# Designing an antibody against ClpB

The target is the chaperone protein ClpB from Bacillota.

Target sequence: MFYKPLNKEAITTIVDLLMKELNSRLKENKLKCTLTPRAKAFIAEEGFDPVYGARPLKRYLQKTVETLIAKIIIKDDPKPDTEFIVDEKNGELFVKGH

Starting antibody Fv, numbered sequentially along each chain: VH: EVQLVQSGAEVKKPGASVKVSCKASGYTFTMYYIYWVRQAPGQGLEWIGEIEPYDGETNFNEKFKSRATLTVDTSTSTAYLELSSLRSEDTAVYYCARRQSEHYWGQGTLVTVSS VL: DIQMTQSPSSLSASVGDRVTITCKASQNIYNVLAWFQQKPGKAPKGLIRSASTLLSGVPSRFSGSGSGTDFTLTISSLQPEDFATYYCQQQYSLPLTFGQGTKVEIK

Every structure and outcome here is computed rather than measured.

## Step 1: Heavy Y33M and light R49K

Heavy Y33, in CDR-H1, rests against target Y52 and P56 and hydrogen-bonds to R55. Framework residue light R49 forms a salt bridge with target E45. What will these mutations do to complex formation?

Result: It is predicted to be disfavoured, so the starting design remains the template. No reliable pose emerges, and either mutation could be responsible.

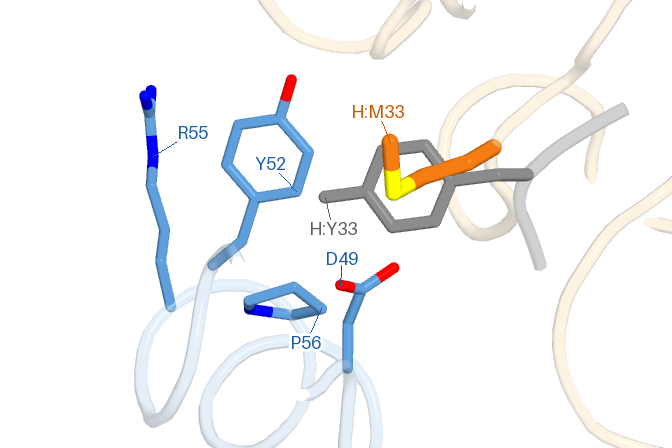
Heavy Y33M, with the old side chain gray, the new one orange, and target D49, Y52, R55 and P56 blue. These views use one predicted model apiece and draw its polar contacts as dashes; some don't hold up in repeat predictions, and the text doesn't count them.

## Step 2: Heavy M31L and E52Y

Heavy M31 lies against target Y60 and K63, while heavy E52, in CDR-H2, forms salt bridges with target R55 and R59. How does this pair look for binding?

Result: Promising: predicted binding improves, and this becomes the template. Leucine keeps methionine's partners, and tyrosine trades the salt bridges for packing on target P56. Nonpolar contact may suit this helix, though neither mutation can be credited alone.

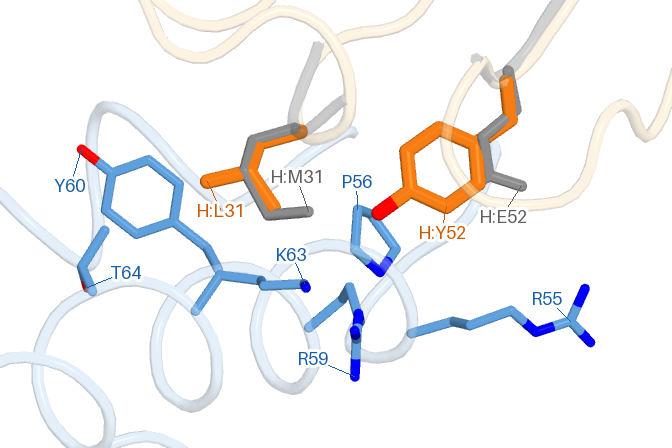
Heavy M31L and E52Y with target R55, P56, R59, Y60 and K63.

## Step 3: Heavy S101H

Heavy S101, in CDR-H3, nestles against target E45 and E46, hydrogen-bonding to the latter. Does histidine help or harm?

Result: It harms predicted binding greatly, and serine stays. The complex cannot be placed with confidence, perhaps because the ring needs more room than serine.

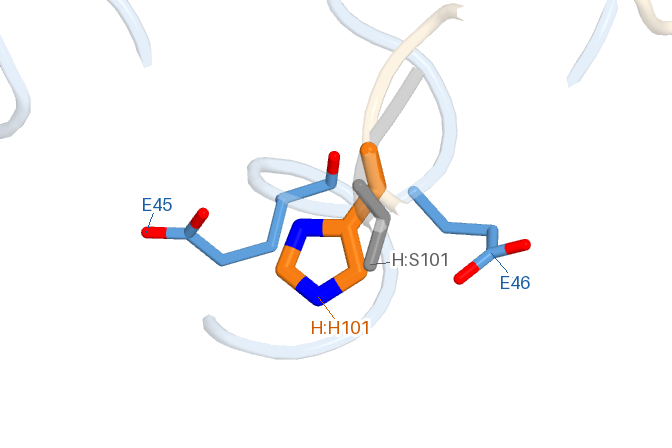
Heavy S101H with target E45 and E46.

## Step 4: Heavy Y52V and Y54Q

Heavy Y52 touches target P56, and heavy Y54 both leans on and hydrogen-bonds to target R59. Are these mutations tolerated without loss of affinity?

Result: No, predicted affinity falls, and the template stands. There is no dependable pose to inspect, but removing both rings may leave too little nonpolar surface.

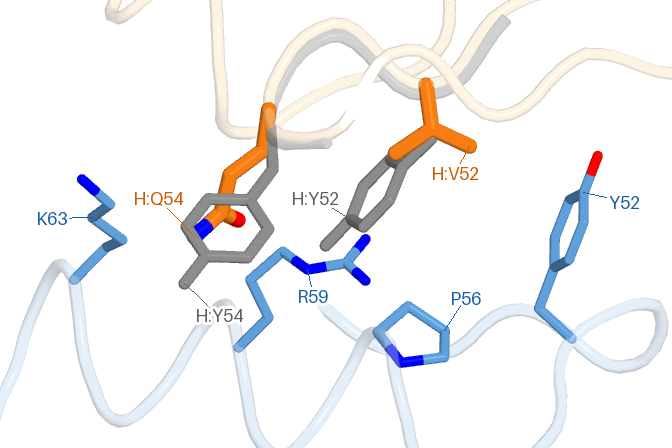
Heavy Y52V and Y54Q with target Y52, P56, R59 and K63.

## Step 5: Light Y92K

Light Y92, in CDR-L3, packs against target F2 and P5 and hydrogen-bonds to the backbone of Y3. Is the lysine variant a weaker or stronger partner?

Result: Stronger, by prediction, and it becomes the template. Lysine only grazes target V51, while light R49 gains packing against target E45. The binder may settle better without the ring, but the contacts offer no clear explanation.

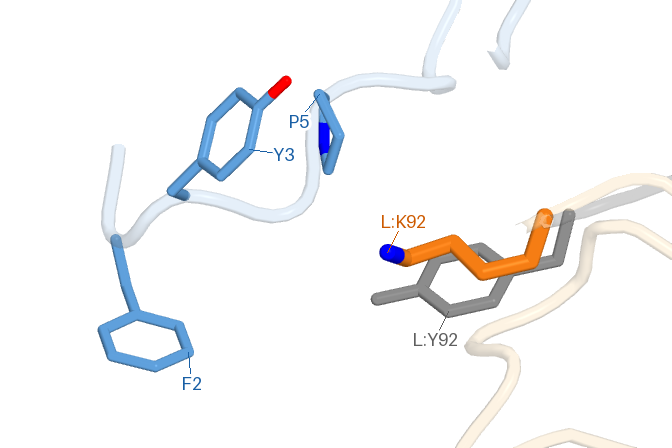
Light Y92K with target F2, Y3 and P5.

## Step 6: Heavy D55N and light Q91Y

Heavy D55 forms a salt bridge with target R55, and light Q91 just brushes target P50 and V51. Are these mutations likely to be harmful?

Result: No, they are predicted to benefit binding, and both enter the template. Asparagine makes no lasting contact, while tyrosine packs on target P50. Aromatic rings often pair well with proline, although the mutations' separate effects are unknown.

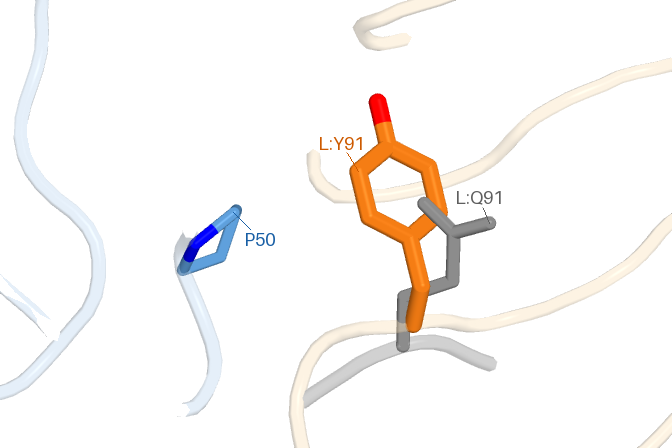
Light Q91Y with target P50.

## Step 7: Heavy Y32H and light L94I

Heavy Y32 lies against target E46 and Y60 and hydrogen-bonds to E46. Light L94 rests on target V51. What happens to complex formation?

Result: It is predicted to be disfavoured, and neither mutation is kept. Histidine holds target E46 but loses Y60, and isoleucine only skims target V51 and Y52. Either loss could outweigh the contact heavy Y33 gains with target D49.

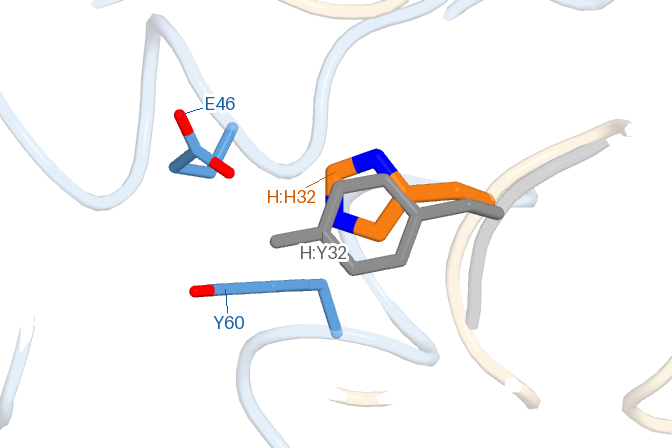
Heavy Y32H with target E46 and Y60.

## Step 8: Heavy S101H

In the current template, heavy S101 retains its earlier contacts and also forms a backbone-to-backbone hydrogen bond with target E45. How does histidine look here?

Result: Very poor; modelled binding deteriorates sharply, so serine remains. Histidine touches both glutamates and hydrogen-bonds to target E46, but the backbone bond disappears. As in step 3, size is the likely problem.

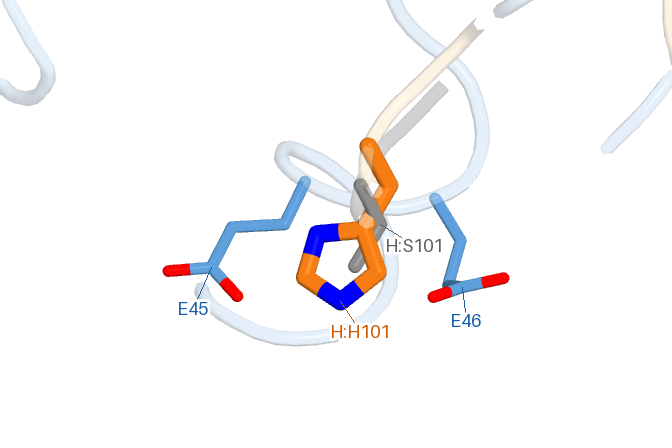
Heavy S101H beside target E45 and E46.

## Step 9: Heavy Y33I

Heavy Y33 now rests on target Y52 and P56. Plainly put, does isoleucine help or harm?

Result: Neither, really: predicted binding is about the same, and the template keeps tyrosine. Isoleucine contacts target D49 and Y52, and light Y30 picks up target Y3. An aromatic ring appears dispensable here.

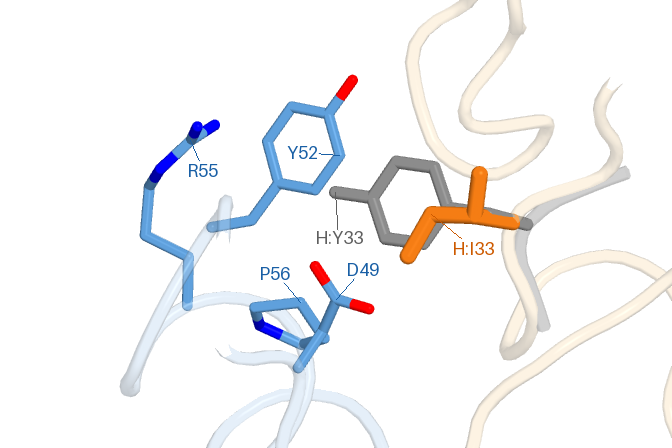
Heavy Y33I with target D49, Y52, R55 and P56.

## Step 10: Heavy Y33A

Take the same tyrosine, against target Y52 and P56. Is alanine tolerated?

Result: No, much predicted affinity is lost, and the mutation is dropped. The antibody adopts a different pose, with alanine against target I74. Read alongside isoleucine, this suggests that the position needs nonpolar bulk to anchor the original pose.

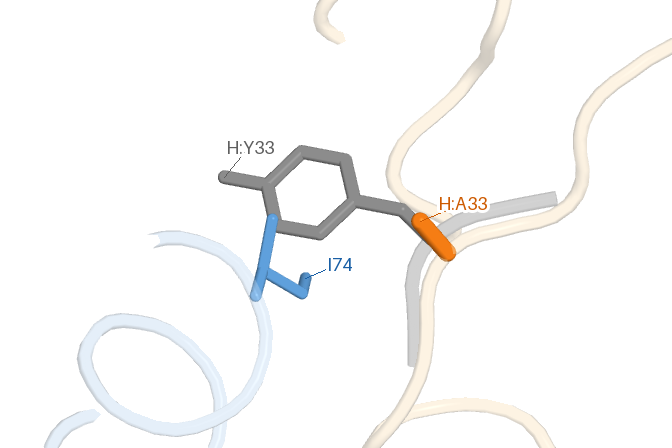
Heavy Y33A with target I74, the old and new binders superimposed.

## Step 11: Heavy L31F

Heavy L31, in CDR-H1, sits against target R59, Y60 and K63. Does phenylalanine make a weaker or stronger partner?

Result: Much weaker, the prediction says, so leucine stays. The ring touches target Y60, K63 and T64 but not R59, and heavy Y32 loses its packing on target Y60. The added bulk may displace its neighbour.

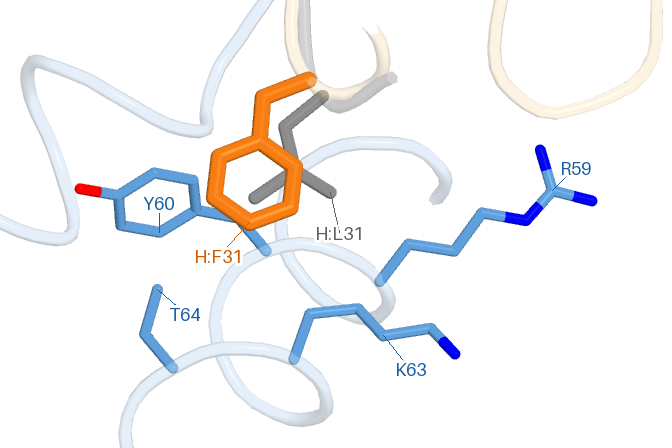
Heavy L31F with target R59, Y60, K63 and T64.

## Step 12: Heavy L31G

Consider that leucine again, on target R59, Y60 and K63. Is glycine likely to be harmful?

Result: Yes, it is predicted to be very harmful and is discarded. Glycine scarcely reaches target Y60, and a new contact between heavy T28 and target T64 does not compensate. The site seems to need filling without crowding.

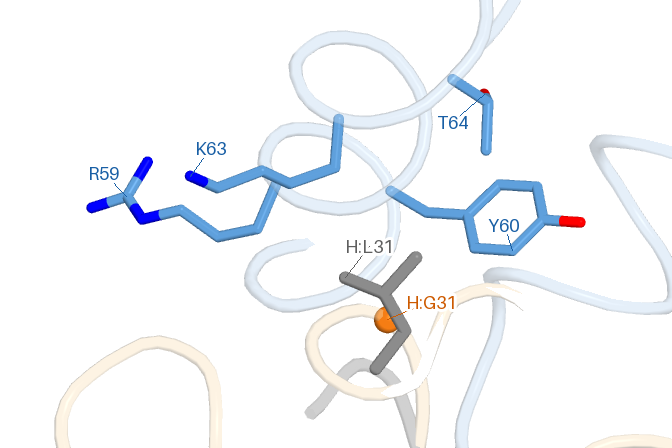
Heavy L31G with target R59, Y60, K63 and T64.

## Step 13: Heavy L31I and light L96P

Heavy L31 has those same partners, while light L96, in CDR-L3, lightly touches target V51. How will complex formation respond?

Result: It is predicted to be strongly disfavoured, leaving the template unchanged. No trustworthy pose is found. Isoleucine's branch near the backbone might fit badly, or proline might distort its loop; this step cannot tell us which.

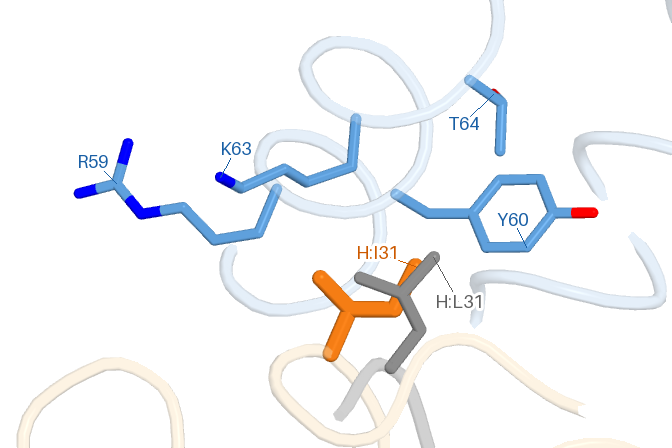
Heavy L31I with target R59, Y60, K63 and T64.

## Step 14: Light K92H

Light K92 makes only glancing contact with target F2, P50 and V51. How does histidine look?

Result: Poor; computed binding deteriorates, and lysine is retained. Histidine still brushes target P50 and V51, so the contacts explain little. Since lysine also beats tyrosine, flexibility or positive charge may matter.

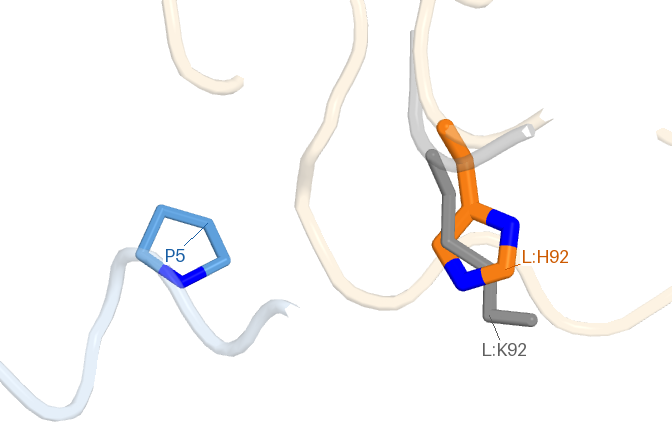
Light K92H with target P5.

## Step 15: Light L94P

Light L94, in CDR-L3, leans on target V51. Does proline help or harm?

Result: It harms predicted binding severely and is not adopted. Proline still contacts target V51 and heavy Y33 gains target D49, but heavy S101 loses its packing on target E45. A more constrained loop may shift the whole antibody.

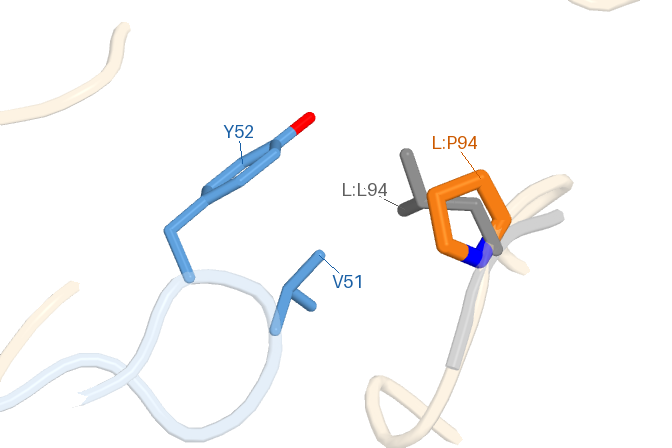
Light L94P with target V51 and Y52.

## Step 16: Heavy Y54L

Heavy Y54, in CDR-H2, lies along target R59 and K63. Is leucine tolerated without loss of affinity?

Result: Yes, and predicted affinity even improves, making this the template. Leucine keeps both partners. Heavy Y32 gains a hydrogen bond to target Y60 and heavy Y33 reaches target D49, although heavy Y52 leaves target P56. A compact nonpolar group probably suits the hydrocarbon stems of arginine and lysine.

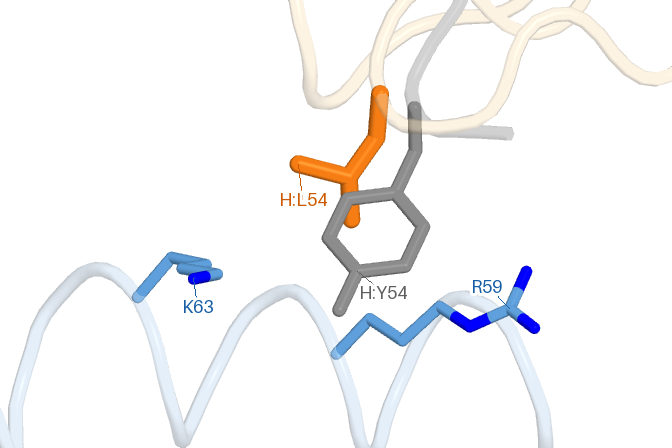
Heavy Y54L with target R59 and K63.

## Step 17: Light V32L

Light V32, in CDR-L1, packs against target P50. Is the leucine variant weaker or stronger?

Result: Weaker, it appears from the model, so valine stays. Leucine still meets target P50, but heavy S101 loses its backbone hydrogen bond with target E45. The longer side chain may nudge the target away.

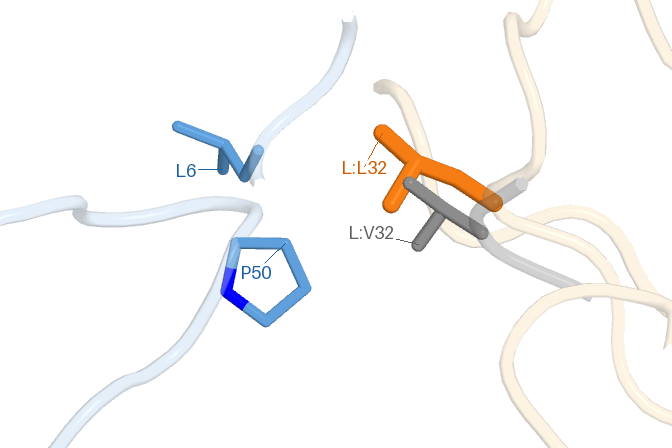
Light V32L with target L6 and P50.

## What this target wants

The best design comes from step 16 and carries heavy M31L, E52Y, Y54L and D55N with light Q91Y and Y92K. It has a confidently modelled interface and is predicted to bind far better than the start.

Final sequence: VH: EVQLVQSGAEVKKPGASVKVSCKASGYTFTLYYIYWVRQAPGQGLEWIGEIYPLNGETNFNEKFKSRATLTVDTSTSTAYLELSSLRSEDTAVYYCARRQSEHYWGQGTLVTVSS VL: DIQMTQSPSSLSASVGDRVTITCKASQNIYNVLAWFQQKPGKAPKGLIRSASTLLSGVPSRFSGSGSGTDFTLTISSLQPEDFATYYCQQYKSLPLTFGQGTKVEIK

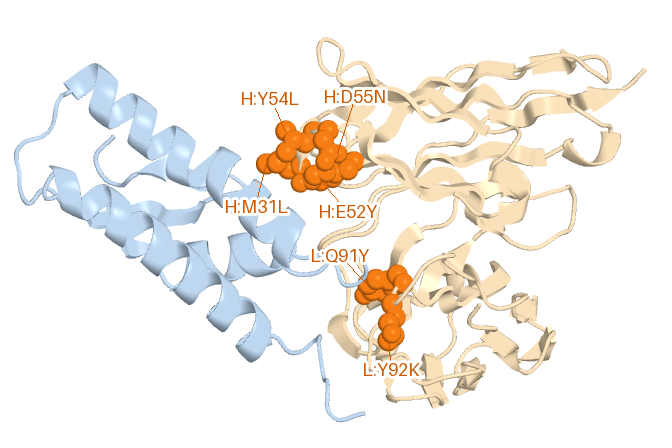
The final complex, with the target pale blue, the binder pale orange, and side chains that differ from the start as orange spheres.

Along the target helix bearing R59, Y60 and K63, the predictions favour leucine at heavy 31 and 54, with tyrosines retained at heavy 32 and 52. Heavy 33 needs a substantial side chain, tyrosine or isoleucine, against target Y52.

On the acidic patch, they favour a small serine at heavy 101, close enough to bond with the backbone of target E45. The final model also pairs light R49 with target E45, heavy R98 with target E46 and heavy R99 with target D49, though none is tested alone.

Around target P50 and V51, the preferred design has valine at light 32, tyrosine at light 91, lysine at light 92 and leucine at light 94.

The predictions argue against histidine at heavy 101, alanine at heavy 33, glycine or phenylalanine at heavy 31, rings at light 92, leucine at light 32 and proline at light 94. They favour overall fit, since a mutation can keep its own contact while loosening another across the interface.